Designing an antibody Fv against a Lactococcus DUF4176 protein

The target is a DUF4176 domain-containing protein from Lactococcus, possibly just one domain of it. The site combines polar loops with strands bearing hydrophobic and aromatic side chains. Structures and binding outcomes here are all computed predictions, not experimental measurements.

Target: MKNNKNWLSIGTTVLLEGATQPLMIVGRYQLDDENNVYDYVGVLNPQGFEDAKSMYLFNERAISEIIFKASATDYEEAYLDKLNDFIEGEK

Starting Fv: VH: EVQLVESGGGLVQPGGSLRLSCAASGFTFSNYYMHWVRQAPGKGLEWVASIYVLLGDIYYADSVKGRFTISADTSKNTAYLQMNSLRAEDTAVYYCARQDPVPGKRVGGDDFYWGQGTLVTVSS VL: DIQMTQSPSSLSASVGDRVTITCRASQDIKNSLAWYQQKPGKAPKLLIYSASSLQSGVPSRFSGSRSGTDFTLTISSLQPEDFATYYCQQHSSSSGILTFGQGTKVEIK

Numbering is sequential along each chain. Binder residues are marked VH or VL, and unmarked residues belong to the target. Initially, CDR-H3 reaches from T20 across Y56 to D32, while CDR-H1, CDR-H2 and VL meet the loops around E17, T20 and Q47. Each variant is compared with the template, the best design so far.

What does VH K105Y do? The CDR-H3 lysine forms a salt bridge with D32, lies against Y38 and bonds to L57 backbone to backbone. The variant is a poorer predicted binder and cannot be placed reliably. Losing the charge pair is a plausible cause.

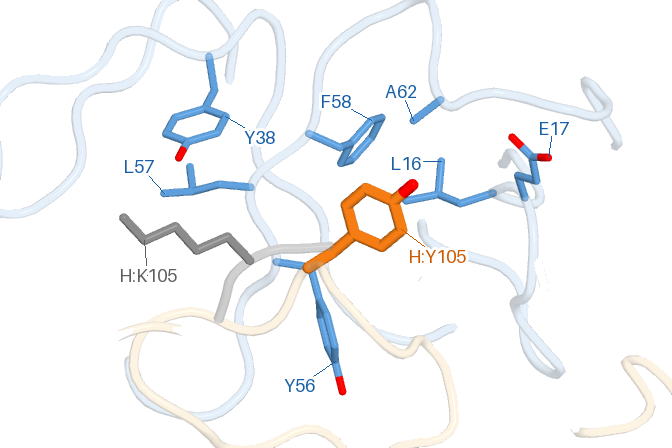
VH K105Y near Y38, Y56 and L57, with the old side chain gray, the new one orange and target residues blue. Only one of the repeated predictions is pictured each time, with dashes for its possible hydrogen bonds; the description keeps to bonds found in a majority of the models.

How does VH L55S+P101A with VL Y49M+L54K fare? VH P101 bonds to the T20 backbone and contacts Q21 and L44. VH L55 grazes T20, VL Y49 grazes Y38, and VL L54 has no steady contact. Predicted affinity is lower, with no dependable pose. Removing proline may loosen CDR-H3, but any of the swaps could contribute.

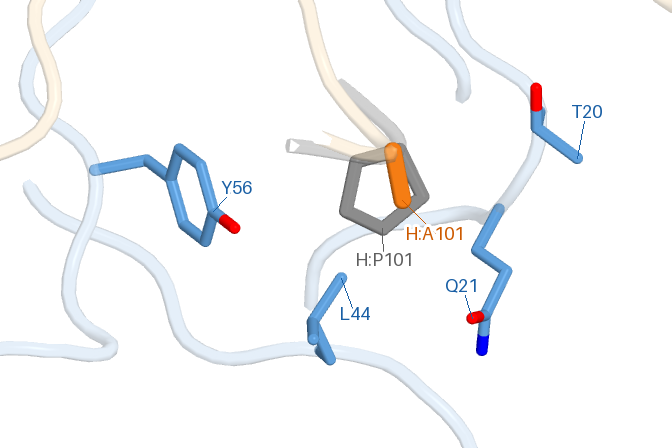
VH P101A beside T20, Q21 and L44.

What about VH D100F+V102M? The aspartate hydrogen-bonds to Y56, and the valine nestles among A19, Q21, L23, L44 and Y56. This variant scores far below the template, and its placement is uncertain. Phenylalanine cannot keep the hydrogen bond, and methionine may be too long for the valine's niche.

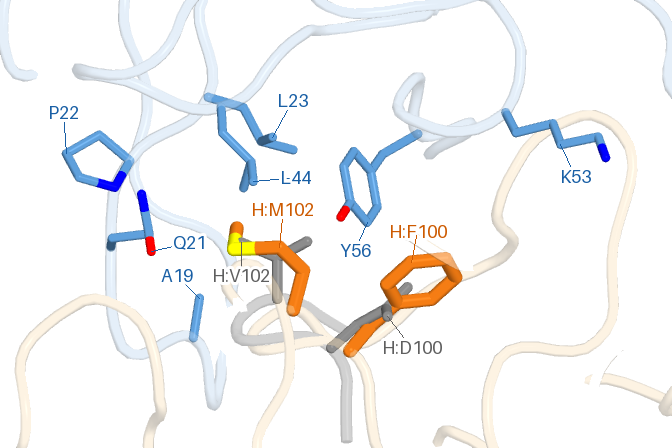
VH D100F+V102M among A19, L23, L44 and Y56.

What follows from VH V107R with VL S32L? The valine contacts M55 and L57 and pairs with the M55 backbone, while the CDR-L1 serine skims G18. The modelled interface improves, making this the template. Arginine keeps the M55 contacts and hydrogen-bonds to Q30 and the L31 backbone, and leucine rests against E17. Either longer side chain may help by reaching more surface.

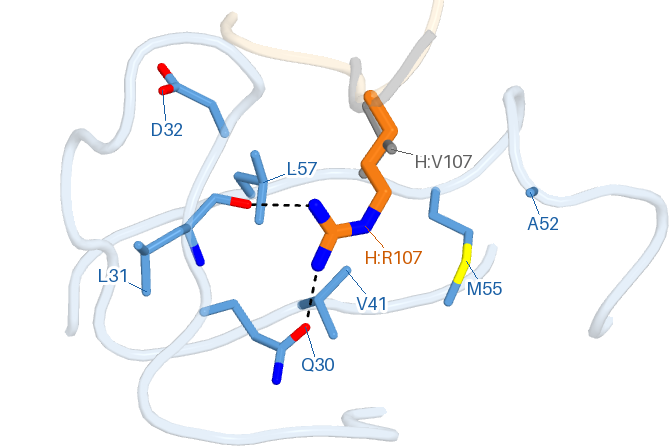
VH V107R near Q30, L31 and M55.

How does VH Y52Q+G108V with VL S56T+S93E compare? VH Y52 covers T20 and hydrogen-bonds to Q21, and VH G108 bonds to the K53 backbone. VL S56 brushes E34, while VL S93 hydrogen-bonds to G18 and T20. Predicted affinity is far lower, and no reliable complex emerges. The lost ring, crowding at the glycine or a new acid near E17 could each be responsible.

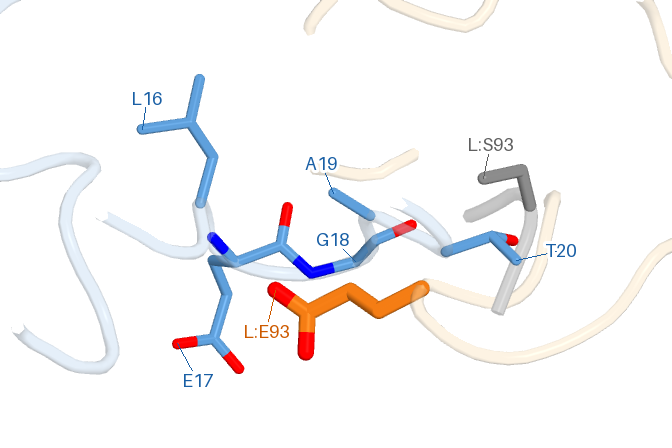
VL S93E laid onto the earlier pose, beside E17, G18 and T20.

What comes of VH G104A? This CDR-H3 glycine has no steady target contact. The variant is a better predicted binder and becomes the template. The new methyl group meets Y56, and VH R106 regains a hydrogen bond to that tyrosine. Alanine probably fills a small gap and may stiffen the loop.

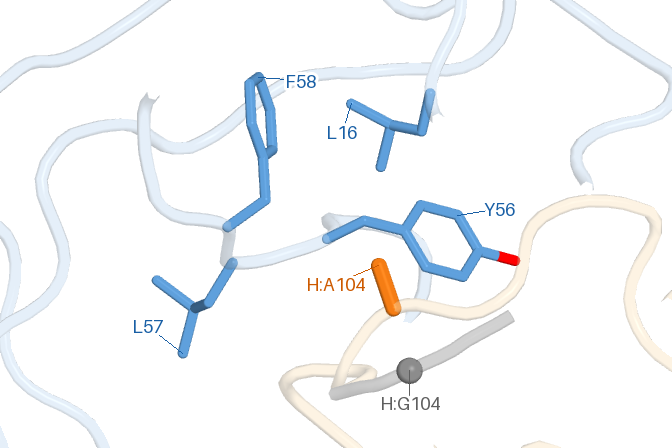
VH G104A beside L16, Y56, L57 and F58.

And VH T28I+G109E? The CDR-H1 threonine only brushes E50, and the glycine makes no lasting contact. The modelled interface deteriorates. Isoleucine lies against E50 and glutamate merely grazes K53, while backbone bonds from VH P101 to Q21 and VH G108 to K53 disappear. A hydrophobic group may suit acidic E50 poorly, though neither swap is isolated.

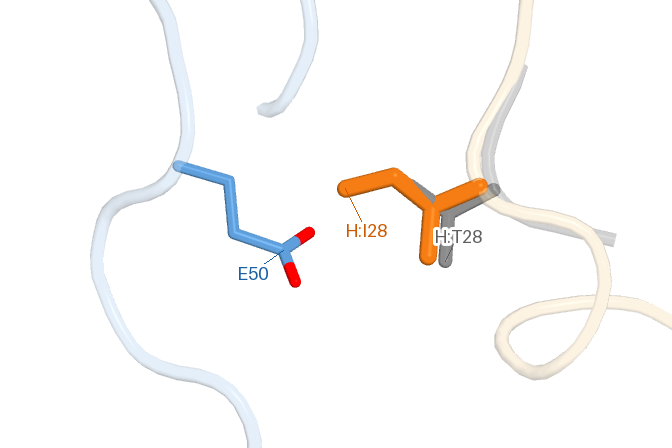
VH T28I next to E50.

What happens with VH K105Y+G109E? The lysine still pairs with D32 and the L57 backbone, and the glycine has no steady partner. Predicted affinity is about unchanged, so the template stays. Tyrosine spreads over D32, Y38 and L57, keeping the backbone bond, and glutamate forms a salt bridge with K53. One charge pair seems to replace another.

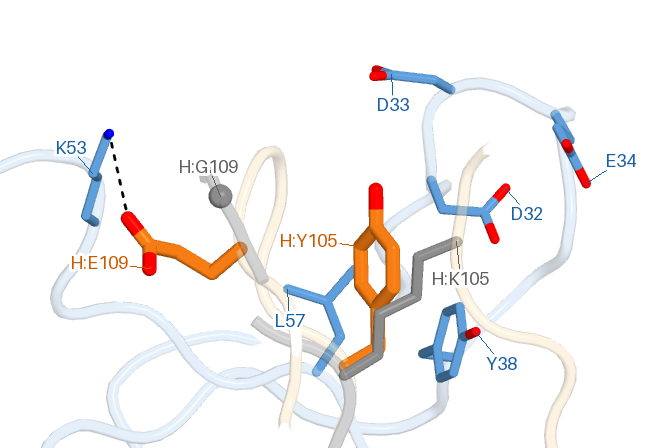
VH K105Y+G109E with D32, Y38, K53 and L57.

How does VH K105Y do alone on this template? It again replaces the lysine that bridges to D32 and bonds to L57. The variant scores below the template. Tyrosine makes the same contacts as in the previous variant, but they apparently do not repay the lost salt bridge. The comparison suggests that VH G109E supplies the compensation.

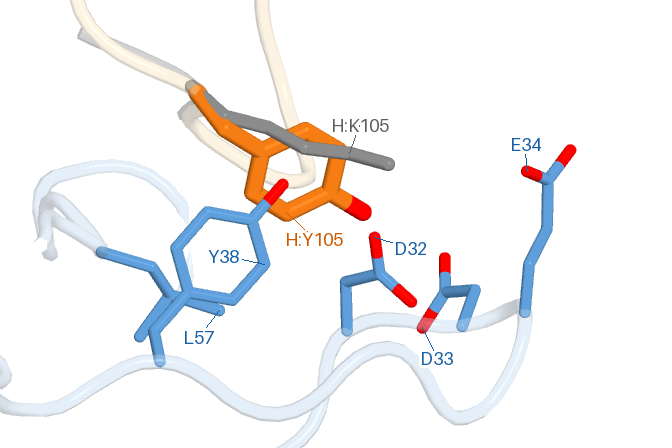
VH K105Y near D32, Y38 and L57.

What of VH L54H+A104Y+R107I with VL S56R? VH L54 skims Q21 and Q47, VH A104 meets Y56, and VH R107 bonds to Q30, L31 and M55. VL S56 brushes D33 and E34. This is a far poorer predicted binder, without a trustworthy pose. Isoleucine forfeits arginine's side-chain hydrogen bonds and tyrosine may overfill the alanine's space, but the effects cannot be separated.

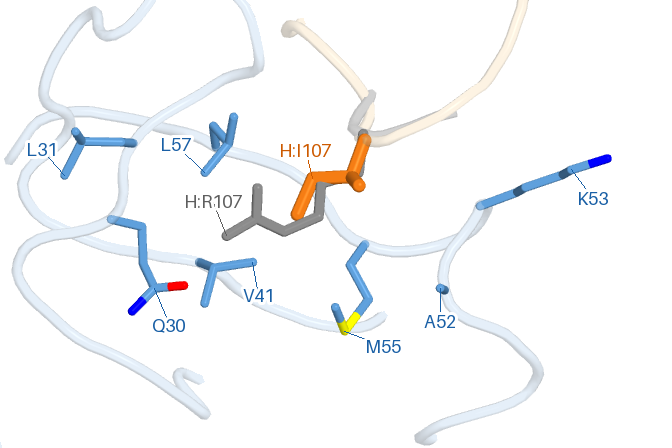
VH R107I near Q30, L31 and M55.

Where does VH Y52F+K105Y lead? The CDR-H2 tyrosine contacts T20 and hydrogen-bonds to Q21, and the lysine pairs with D32. Predicted affinity is far lower, and the binding position is unresolved. Since VH K105Y alone costs less, the missing hydroxyl on VH F52, and with it the Q21 bond, probably matters.

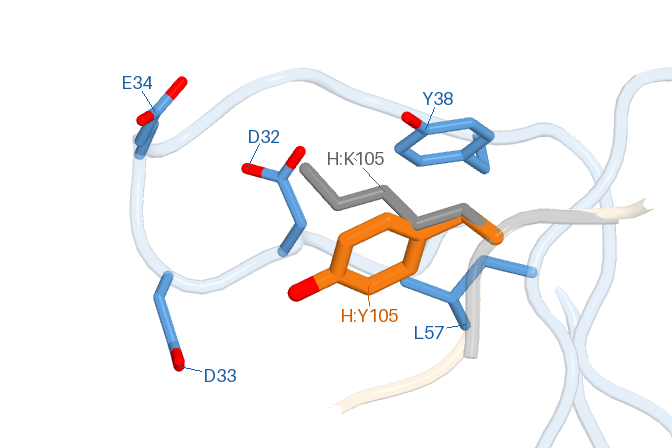
VH K105Y among D32, Y38 and L57.

What does VH L54F+K105Y+G109E+D111Q bring? The CDR-H2 leucine lightly touches Q21 and Q47, the lysine bridges to D32, and neither glycine nor aspartate has a steady contact. The variant scores above the template and replaces it. Phenylalanine lies against Q21, P46 and Q47, tyrosine covers D32, Y38 and L57, and glutamate pairs with K53. VH R107 also gains a salt bridge to D33.

Because VH K105Y+G109E was neutral, the gain likely involves the other two swaps. The broad phenylalanine ring is the visible candidate, although VH Q111, which still has no steady contact, could help by removing a charge.

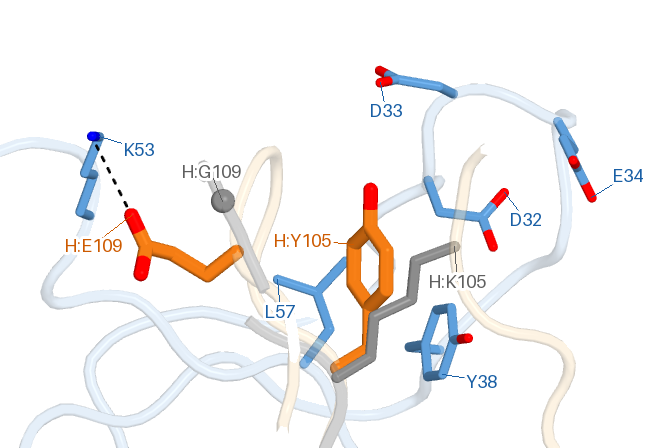
VH K105Y+G109E beside D32, Y38, K53 and L57.

What is the effect of VH A104F? The alanine now sits in light contact with L16, Y56, L57 and F58. The modelled interface deteriorates sharply. The ring reaches L16 and A62, while VH Y105 loses Y38. The space seems to suit a methyl group, with a ring displacing the neighboring loop residues.

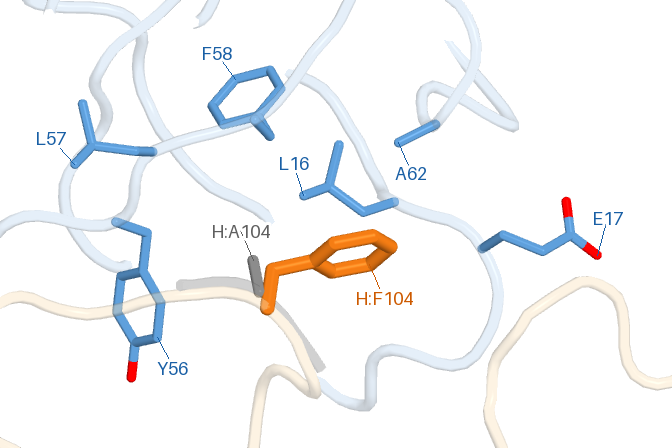
VH A104F among L16, Y56, F58 and A62.

How about VL S93M? This CDR-L3 serine hydrogen-bonds to G18 and T20. The variant scores level with the template, which is retained. Methionine makes no steady contact, so the serine's bonds appear dispensable here, and the contacts do not show why.

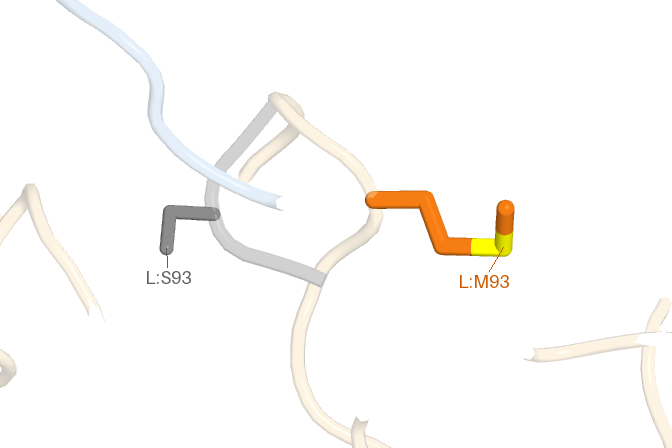
VL S93M, with the old binder laid onto the new pose and no target residue near enough to draw.

What does VH P101Q with VL S93V yield? Proline bonds to the T20 backbone and contacts L44, while serine bonds to G18 and T20. The result is a far poorer predicted binder. Glutamine keeps those proline contacts and adds a hydrogen bond to Y56, and valine lies along G18, A19 and T20. However, VH T28 loses its bond to E50 and VH N31 its bond to Q47, suggesting that the binder shifts.

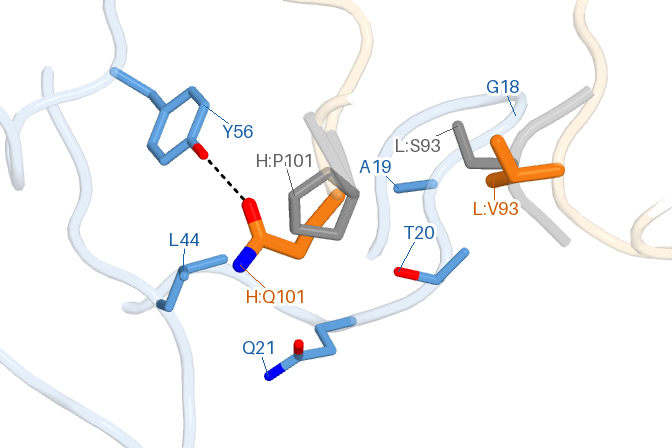
VH P101Q and VL S93V near G18, T20, L44 and Y56.

And VH P101L with VL S93Y? The same proline meets T20 and L44, and the same serine G18 and T20. Again, predicted affinity is far lower. Leucine loses the T20 backbone bond, tyrosine rests on G18 and A19, and CDR-H1 loses its bonds to E50. Given that VL S93M was tolerated, losing the rigid proline is the likelier cause in both variants, though it is never isolated.

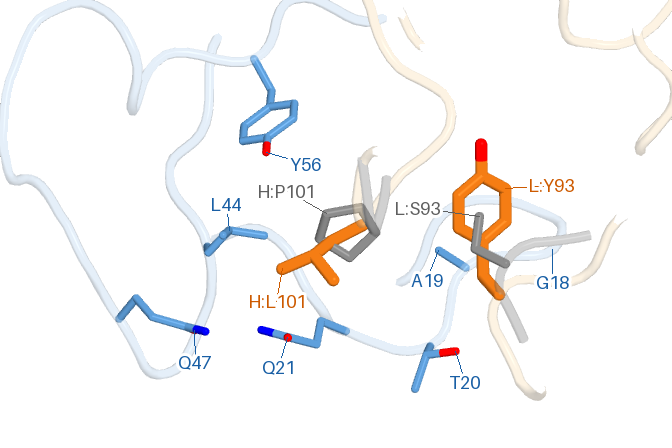
VH P101L and VL S93Y near G18, A19, T20 and L44.

How does VH Y52R+V102P+P103A with VL S93L turn out? VH Y52 engages T20 and Q21, VH V102 contacts L16, A19, L23 and Y56, and VH P103 lies on G18 and A19. VL S93 bonds to G18 and T20. The variant scores far below the template, with no credible pose. Moving a proline may reshape CDR-H3 just as the tyrosine's support is lost.

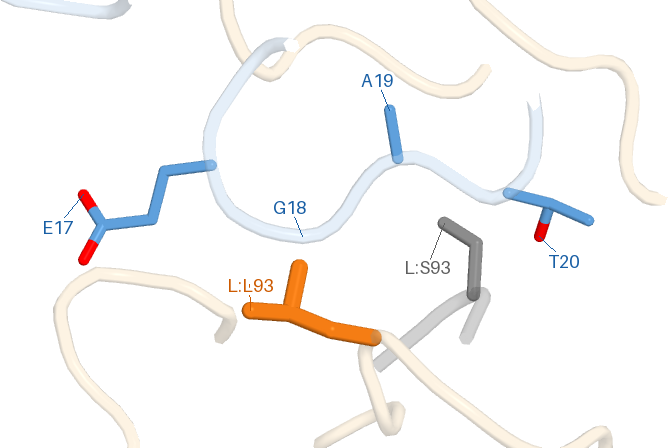
VL S93L laid onto the earlier pose, near G18, A19 and T20.

The best design overall carries VH L54F+G104A+K105Y+V107R+G109E+D111Q and VL S32L. It is a far better predicted binder than the start, with a confidently modelled interface.

Final Fv: VH: EVQLVESGGGLVQPGGSLRLSCAASGFTFSNYYMHWVRQAPGKGLEWVASIYVFLGDIYYADSVKGRFTISADTSKNTAYLQMNSLRAEDTAVYYCARQDPVPAYRRGEDQFYWGQGTLVTVSS VL: DIQMTQSPSSLSASVGDRVTITCRASQDIKNLLAWYQQKPGKAPKLLIYSASSLQSGVPSRFSGSRSGTDFTLTISSLQPEDFATYYCQQHSSSSGILTFGQGTKVEIK

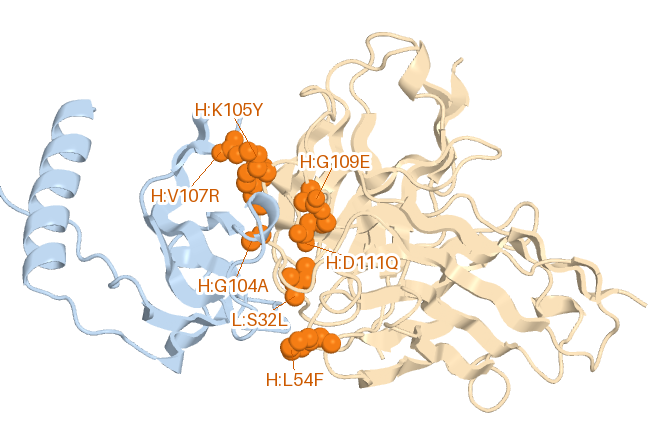
The final complex, with the target pale blue, the binder pale orange and side chains changed from the start as orange spheres.

What does this target want from a binder? The predictions favor a CDR-H3 that keeps VH D100 bonded to Y56, prolines at VH 101 and 103, and a compact hydrophobic VH V102 against L16, A19, L23 and Y56, although these positions were only changed in combinations. VH 104 does best as alanine. At the charged edges, the favored design sets VH R107 against D33 and VH E109 against K53, with VH Y105 over Y38 and L57. CDR-H2 offers a tyrosine hydroxyl to Q21 from VH 52 and a ring to P46 and Q47 from VH 54, while polar VH T28 and VH N31 hold E50.

The predictions argue against large rings at VH 104, disturbing the proline-rich stretch, removing the VH Y52 hydroxyl, and giving up the VH K105 salt bridge without compensation elsewhere.